Designing a nanobody against a Mesorhizobium helix-turn-helix regulator

How does a binder cover an exposed hydrophobic patch while accommodating the charges around it? The site on this helix-turn-helix transcriptional regulator, from an unclassified Mesorhizobium, sets leucine, tryptophan and isoleucine among acidic and basic side chains, on helices and adjoining loops. All structures and binding effects here are computed, not measured.

Target sequence: MSIQALSDGGDETDGVLTDREKEVLLWAAAGKTSSETSQIVGLTERTVKWHTMRAREAFGVATTTQAVVEAVRKRLIHP

Starting nanobody: QVQLQESGGGVVGPGGSLRLACAFSGRSASDFHVAWFRQTPGEERDFVAAIRASAPVGSYGDFVEGRFTITRDNAKNTVNLQMNFLKPEDTADYYCAALEISSGYPLRIYWGQGTQVTVSS

The two are predicted to dock like this:
Amino acid sequence: MSIQALSDGGDETDGVLTDREKEVLLWAAAGKTSSETSQIVGLTERTVKWHTMRAREAFGVATTTQAVVEAVRKRLIHP
Amino acid sequence: QVQLQESGGGVVGPGGSLRLACAFSGRSASDFHVAWFRQTPGEERDFVAAIRASAPVGSYGDFVEGRFTITRDNAKNTVNLQMNFLKPEDTADYYCAALEISSGYPLRIYWGQGTQVTVSS
């Protein structure tokens, strides 16, 4: 079954990361904690951490910092 | 291409009010999620308030305690921060930041240059 993601500001993907995954990495790169990020984007802190985990999995890396580096290298975000 | 310019900072006594504006040029503010941050020397920028493009109501950092209100003014192409009951602890440089809500481009944060708020007794 194909689930068509409807954009609500965070679920569209460029084939590597969703918009929400990119946004949470971008705030992490700006030095924001998961708690601060959750308030900025209007999600729970748990959901923010889930998005960072998904980004780490997408790049096959262990840390959020590594995921940020990969996202920058692939020009998915500009910190 | 978008540019952000903060205004409305100044010096006020405790309990006073200020209204900050983040003026957008080059693009419509309605295309962006917008947030305000503040910074004291030697510190990272602290989250103050945010308003999503898709939502009429803002979110706030805990220290705000109901004293600030973030709103959009699409006619003036601004995002405003009404600050009431100001305390000396609110003294900081205030920055607006914008994040594009849809793009084929790499996602990035656009920052303004800041406006100083000073609350002194």
């Amino acid at each position: 079954m194909s689930i068509q993601a409807l954009s609500d500001g965070g679920d569209e993907t460029d084939g590597v990361l969703t918009d929400r995954e990119k946004e949470v990495l971008l705030w992490a790169a700006a030095g924001k904690t998961s708690s601060e990020t959750s308030q900025i984007v209007g999600l729970t802190e748990r959901t923010v951490k889930w998005h960072t985990m998904r980004a780490r999995e997408a790049f096959g890396v262990a840390t959020t910092t590594q995921a940020v580096v990969e996202a920058v290298r692939k020009r998915l975000i500009h910190p | 291409q978008v540019q952000l310019q903060e205004s409305g900072g100044g010096v006020v006594g405790p309990g006073g009010s200020l209204r900050l504006a983040c003026a957008f040029s080059g693009r419509s503010a309605s295309d962006f999620h917008v947030a305000w941050f503040r910074q004291t020397p030697g510190e990272e920028r602290d989250f103050v308030a945010a308003i999503r493009a898709s939502a009429p109501v803002g979110s706030y950092g805990d220290f705000v305690e109901g004293r600030f209100t973030i709103t959009r003014d699409n006619a003036k192409n601004t995002v405003n921060l009404q600050m009431n009951f100001l305390k000396p602890e609110d003294t900081a440089d205030y920055y607006c930041a914008a994040l594009e809500i849809s793009s084929g481009y790499p996602l990035r944060i656009y920052w303004g240059q800041g406006t100083q708020v000073t609350v002194s007794s």

Numbering runs sequentially along each chain, not by an antibody scheme. At the start, the binder's framework residues F37 and F47 lie against target I40, and R52 in CDR2 forms a salt bridge with target E23. In CDR3, I109 covers target L26 and W27, while the backbone of L107 pairs with that of target L76 and H78. Each trial edits the running best, initially this design.

Trial 1. R52K/L107I/I109L is predicted to impair binding severely. Binder positions 107 and 109 keep their partners, but K52 gives up the salt bridge to target E23 and bonds to the backbone of target V41, still near the positive R20. Lysine may be a poor substitute for arginine's longer, forked side chain, though the edits are not separated.

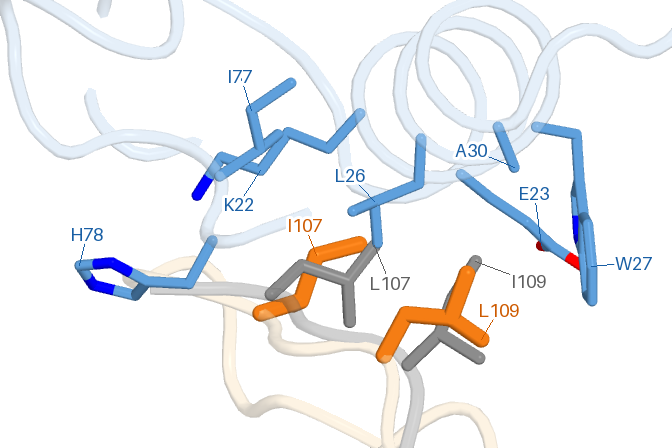
L107I and I109L near target K22, E23, L26, W27 and H78, with old side chains gray, new ones orange and target residues blue. Throughout, dashed lines are the polar contacts of just the one model drawn; the description keeps to bonds found in a majority of the models.

Trial 2. R52K/L99I/I109A is expected to hurt greatly. No reliable complex emerges, so only the old contacts offer clues. Binder R52 and L99 both met target E23, and alanine is probably too small to replace I109 over target L26 and W27.

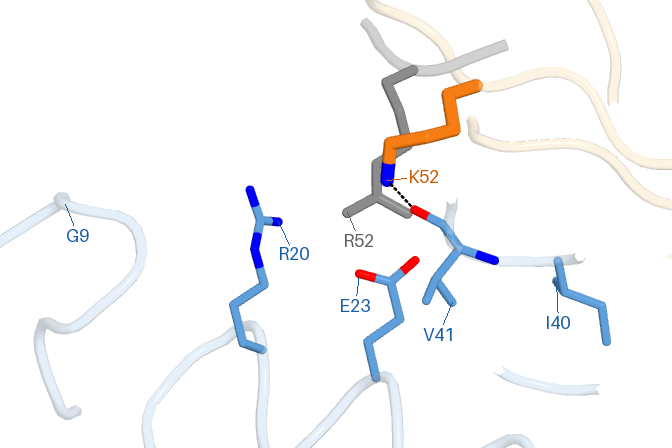
R52K beside target R20, E23, I40 and V41.

Trial 3. With R52Y/P106G/R108H, predicted binding is badly impaired, and the binder's placement is uncertain. Tyrosine cannot supply a positive charge to target E23, and glycine removes the proline ring that rested on target R75, I77 and H78. Either loss could matter.

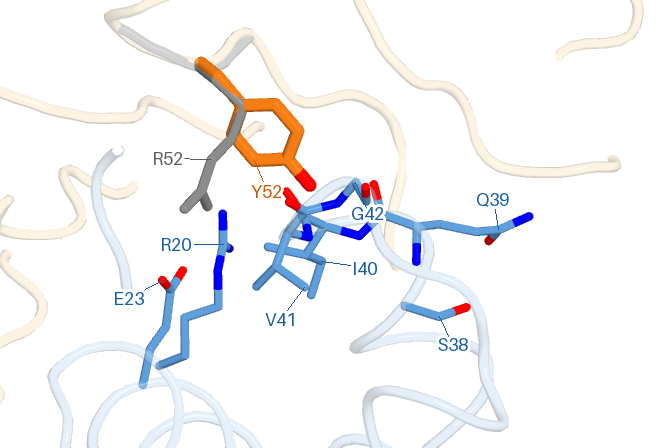
R52Y, overlaid on the earlier design's pose, with target R20, E23, I40 and V41.

Trial 4. E100Y/R108E/I109L is predicted to improve binding and becomes the running best. Binder Y100, like the glutamate before it, has no steady partner; E108 still lies against target H78, and L109 still covers target L26 and W27. Binder L99 now also reaches target L26, but the contacts do not reveal which edit helps. Leucine is evidently acceptable at 109, which points to the other edits in trial 1.

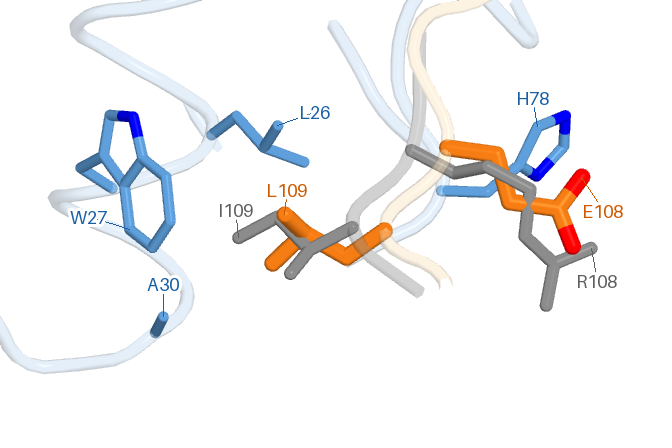
I109L and R108E with target L26, W27, A30 and H78.

Trial 5. L99M/L107K/L109D is expected to hurt severely. The model finds no dependable way to dock this variant. The replaced leucines lay along the target helix from K22 to W27, and aspartate at 109 seems especially costly, since it would shed water against hydrophobic side chains without gaining a countercharge.

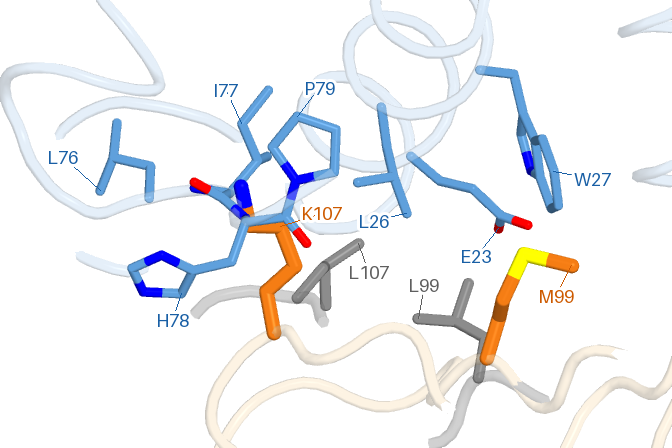
L107K and L99M, overlaid on the earlier design's pose, near target E23, L26, W27 and H78.

Trial 6. R52K/S103T/G104T greatly impairs predicted binding. As in trial 1, binder K52 bonds to the backbone of target V41 and lacks the salt bridge to E23, strengthening the case for arginine. However, binder S103 had a hydrogen bond to target D19, which T103 only grazes, and binder I101 and P106 lose touch with target D19 and R75, respectively.

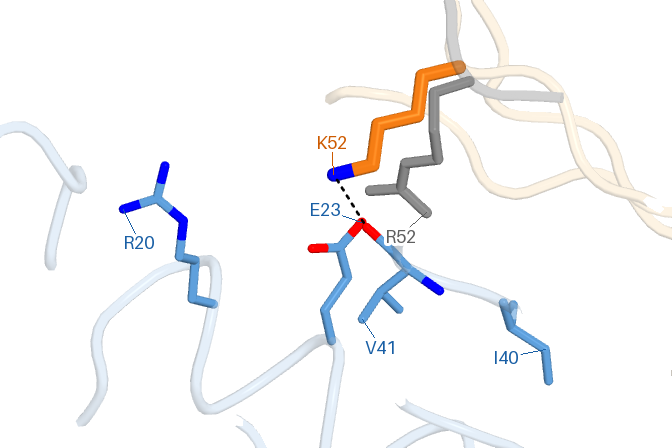
R52K among target R20, E23, I40 and V41.

Trial 7. V57E/I101L is expected to hurt. Binder position 57 has no lasting contact before or after. Binder I101 rested against target D19, whereas L101 only brushes target E23. Looser packing or the added negative charge could be responsible, and this trial cannot distinguish them.

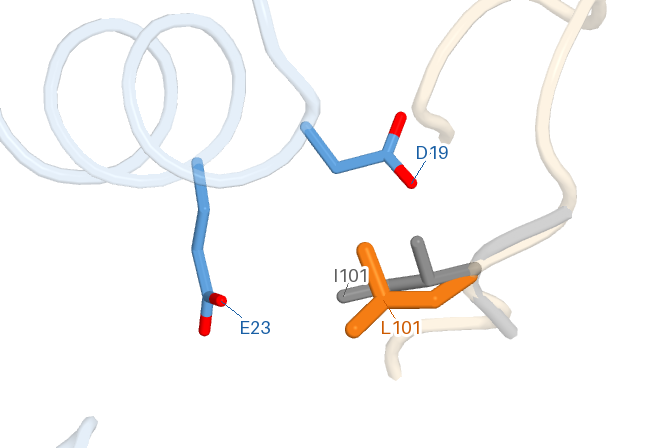
I101L with target D19 and E23.

Trial 8. For S103T/L107Y/L109N, the prediction is a large impairment of binding, with no trustworthy structure. Asparagine would put a polar amide where leucine covered target L26 and W27. Tyrosine at binder 107 might also crowd the backbone pairing with target L76 and H78.

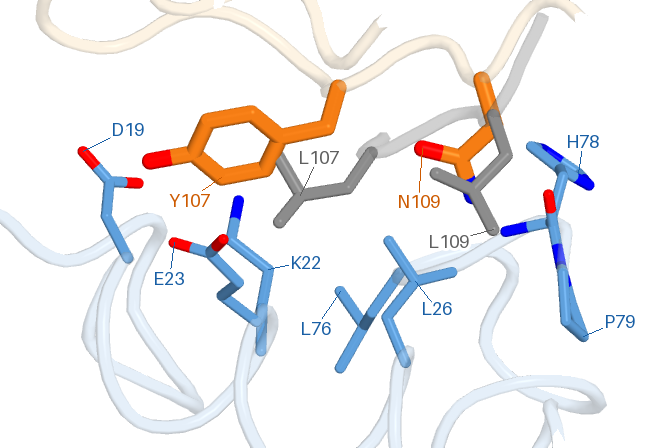
L107Y and L109N, overlaid on the earlier design's pose, with target K22, E23, L26, L76 and H78.

Trial 9. S59T/L109Q is predicted to impair binding sharply. Binder T59 preserves serine's hydrogen bond to the backbone of target Q39. Binder Q109 stays on target L26 but leaves W27, and binder L107 loses its backbone bond to target H78. The polar residue at 109 is the likelier cause, even though binder L99 now reaches the tryptophan.

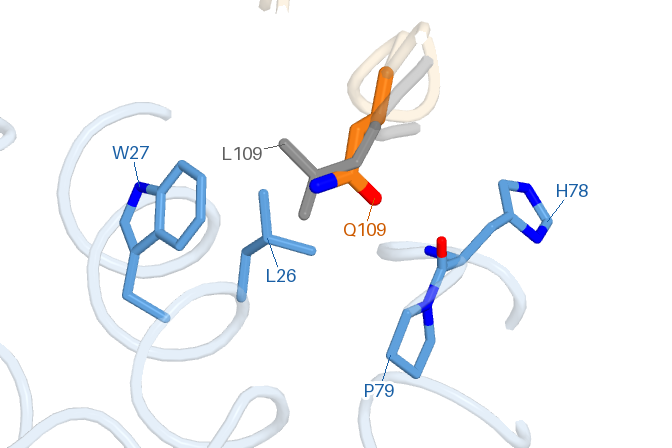
L109Q beside target L26, W27, H78 and P79.

Trial 10. S59F/G104R is expected to hurt a great deal. Binder F59 trades the hydrogen bond to target Q39 for contact with target G42, while binder A50 and R52 come away from target I40 and V41. The bulky ring may wedge this edge of the interface apart. Binder R104 finds no stable partner.

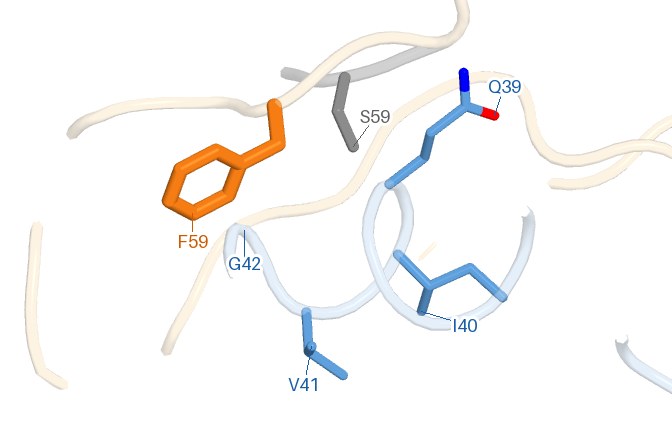
S59F with target Q39, I40, V41 and G42.

Trial 11. L107I/L109F impairs predicted binding. Binder F109 still covers target L26 and W27, but I107 lacks the backbone bonds to target L76 and H78, and binder E108 leaves that histidine. Isoleucine kept those bonds in trial 1, so the larger residue at 109, or the combination, may displace the loop.

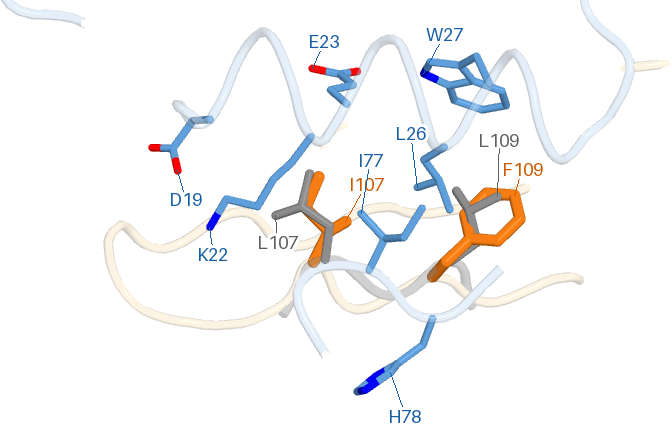
L107I and L109F near target K22, E23, L26, W27 and H78.

Trial 12. A50Q/S103A/Y105W is expected to hurt badly. Binder A103 has no hydroxyl for target D19, W105 loses the backbone hydrogen bond to target K22, and Q50 makes only glancing contact with target I40. Binder S59 and D62 also release target Q39. A new bond from binder E108 to target H78 apparently cannot offset these scattered losses.

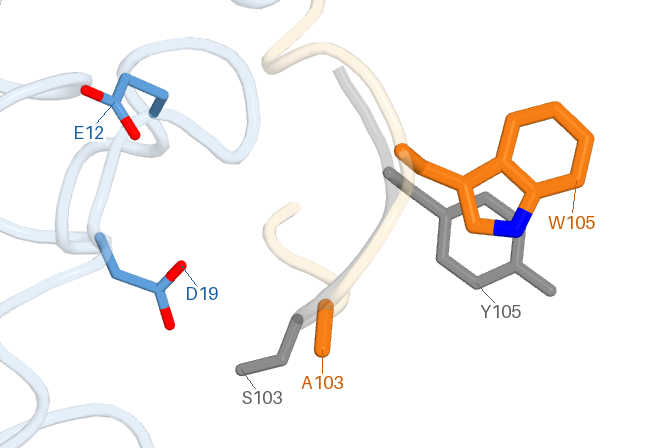
S103A and Y105W with target E12 and D19.

Trial 13. H33N/L107G is expected to help, and it replaces the trial 4 design as the running best. In CDR1, N33 makes a hydrogen bond to target E23 where histidine had no steady contact. Binder G107 surrenders leucine's packing against target K22 and E23 but keeps the backbone bonds to L76 and H78, and binder I101 takes up the vacated contacts. This suggests that the backbone matters most at 107, although neither edit can be credited alone.

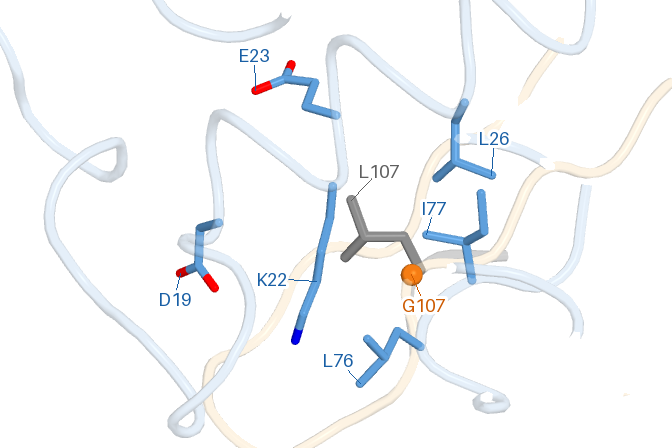
L107G among target K22, E23, L26, L76 and I77.

Trial 14. S102D/G107D is predicted to impair binding heavily. The complex can no longer be modelled with confidence. Binder S102 only skimmed target D19 and K22, while G107 paired closely with the target's backbone. The new carboxylates may be repelled by nearby acids or be costly to bury.

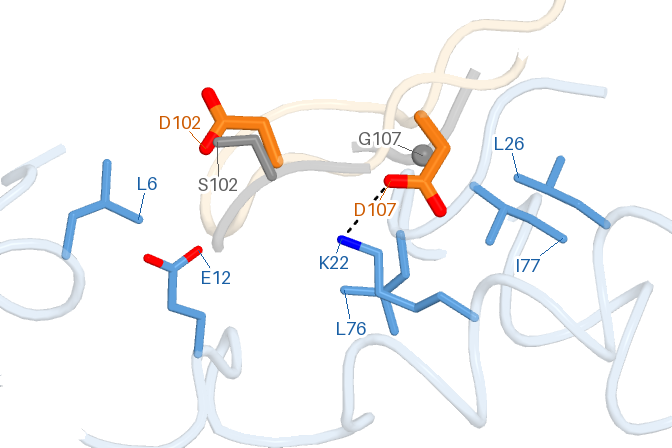
G107D and S102D near target E12, K22, L26, L76 and I77.

Trial 15. G104R/G107E is expected to hurt severely, and no convincing bound arrangement is found. Together with trial 14, this suggests that an acid at binder 107 disturbs the pairing with target L76 and H78. Yet G104R also appeared in the unfavorable trial 10 and may share the responsibility.

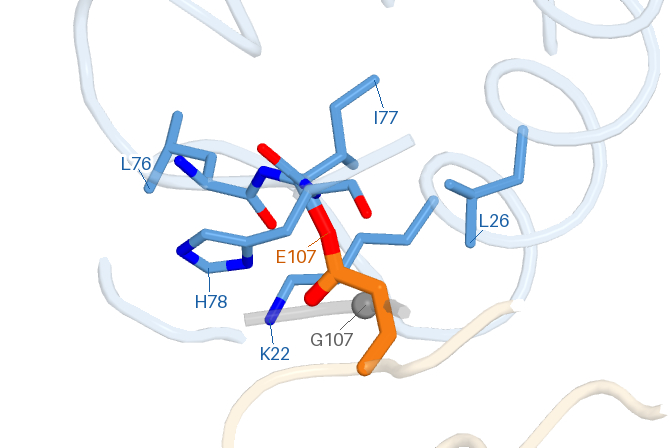
G107E with target K22, L26, L76, I77 and H78.

Trial 16. L99V/I101L is predicted to improve binding and is carried forward. Binder V99 keeps target W27 while giving up E23 and L26; binder L101 keeps target D19 and E23 while giving up K22. Binder P106 regains target R75, perhaps because CDR3 settles differently, but the contacts do not clearly explain the gain. I101L was also part of the setback in trial 7, so its effect may depend on its neighbors, or V57E may have caused that loss.

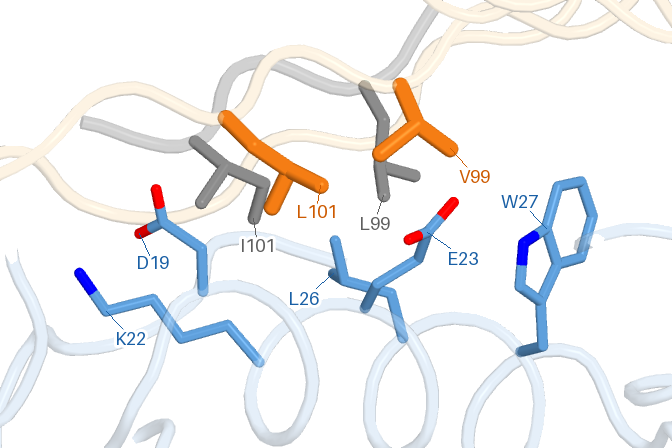
I101L and L99V with target D19, K22, E23, L26 and W27.

The best design overall comes from trial 16 and carries H33N/L99V/E100Y/I101L/L107G/R108E/I109L. It is predicted to bind far better than the start, and its interface is modelled with confidence.

Final nanobody: QVQLQESGGGVVGPGGSLRLACAFSGRSASDFNVAWFRQTPGEERDFVAAIRASAPVGSYGDFVEGRFTITRDNAKNTVNLQMNFLKPEDTADYYCAAVYLSSGYPGELYWGQGTQVTVSS

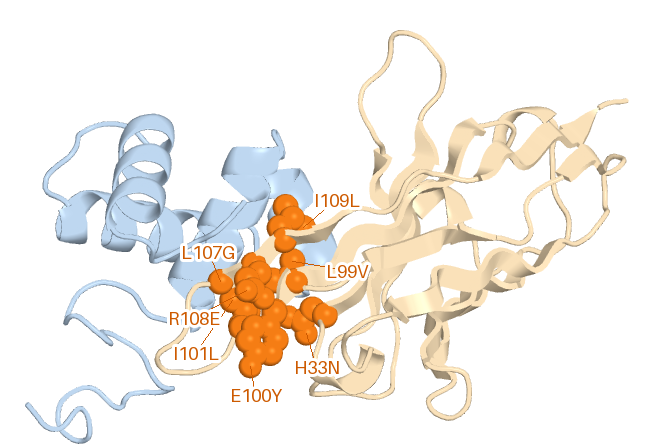
The whole final complex, with the target pale blue, the binder pale orange and side chains that differ from the start as orange spheres.

What does this target want from a binder? The predictions favor hydrophobic cover for target L26, W27 and I40, supplied by leucine at binder 109, a compact aliphatic residue at 99, and the framework aromatics F37, F47 and W111. They favor polar partners for target E23, namely arginine at binder 52 and asparagine at 33, with an aliphatic residue at 101 lying over target D19 and E23. Along the target loop, they favor proline at binder 106 and backbone pairing from 107 to target L76 and H78, for which glycine suffices.

The predictions disfavor replacing binder R52, putting a tiny, polar or aromatic residue at 109, introducing charge at 107, and adding much bulk at 50 or 59. Because every trial combines edits, each of these preferences is an inference from the pattern of results.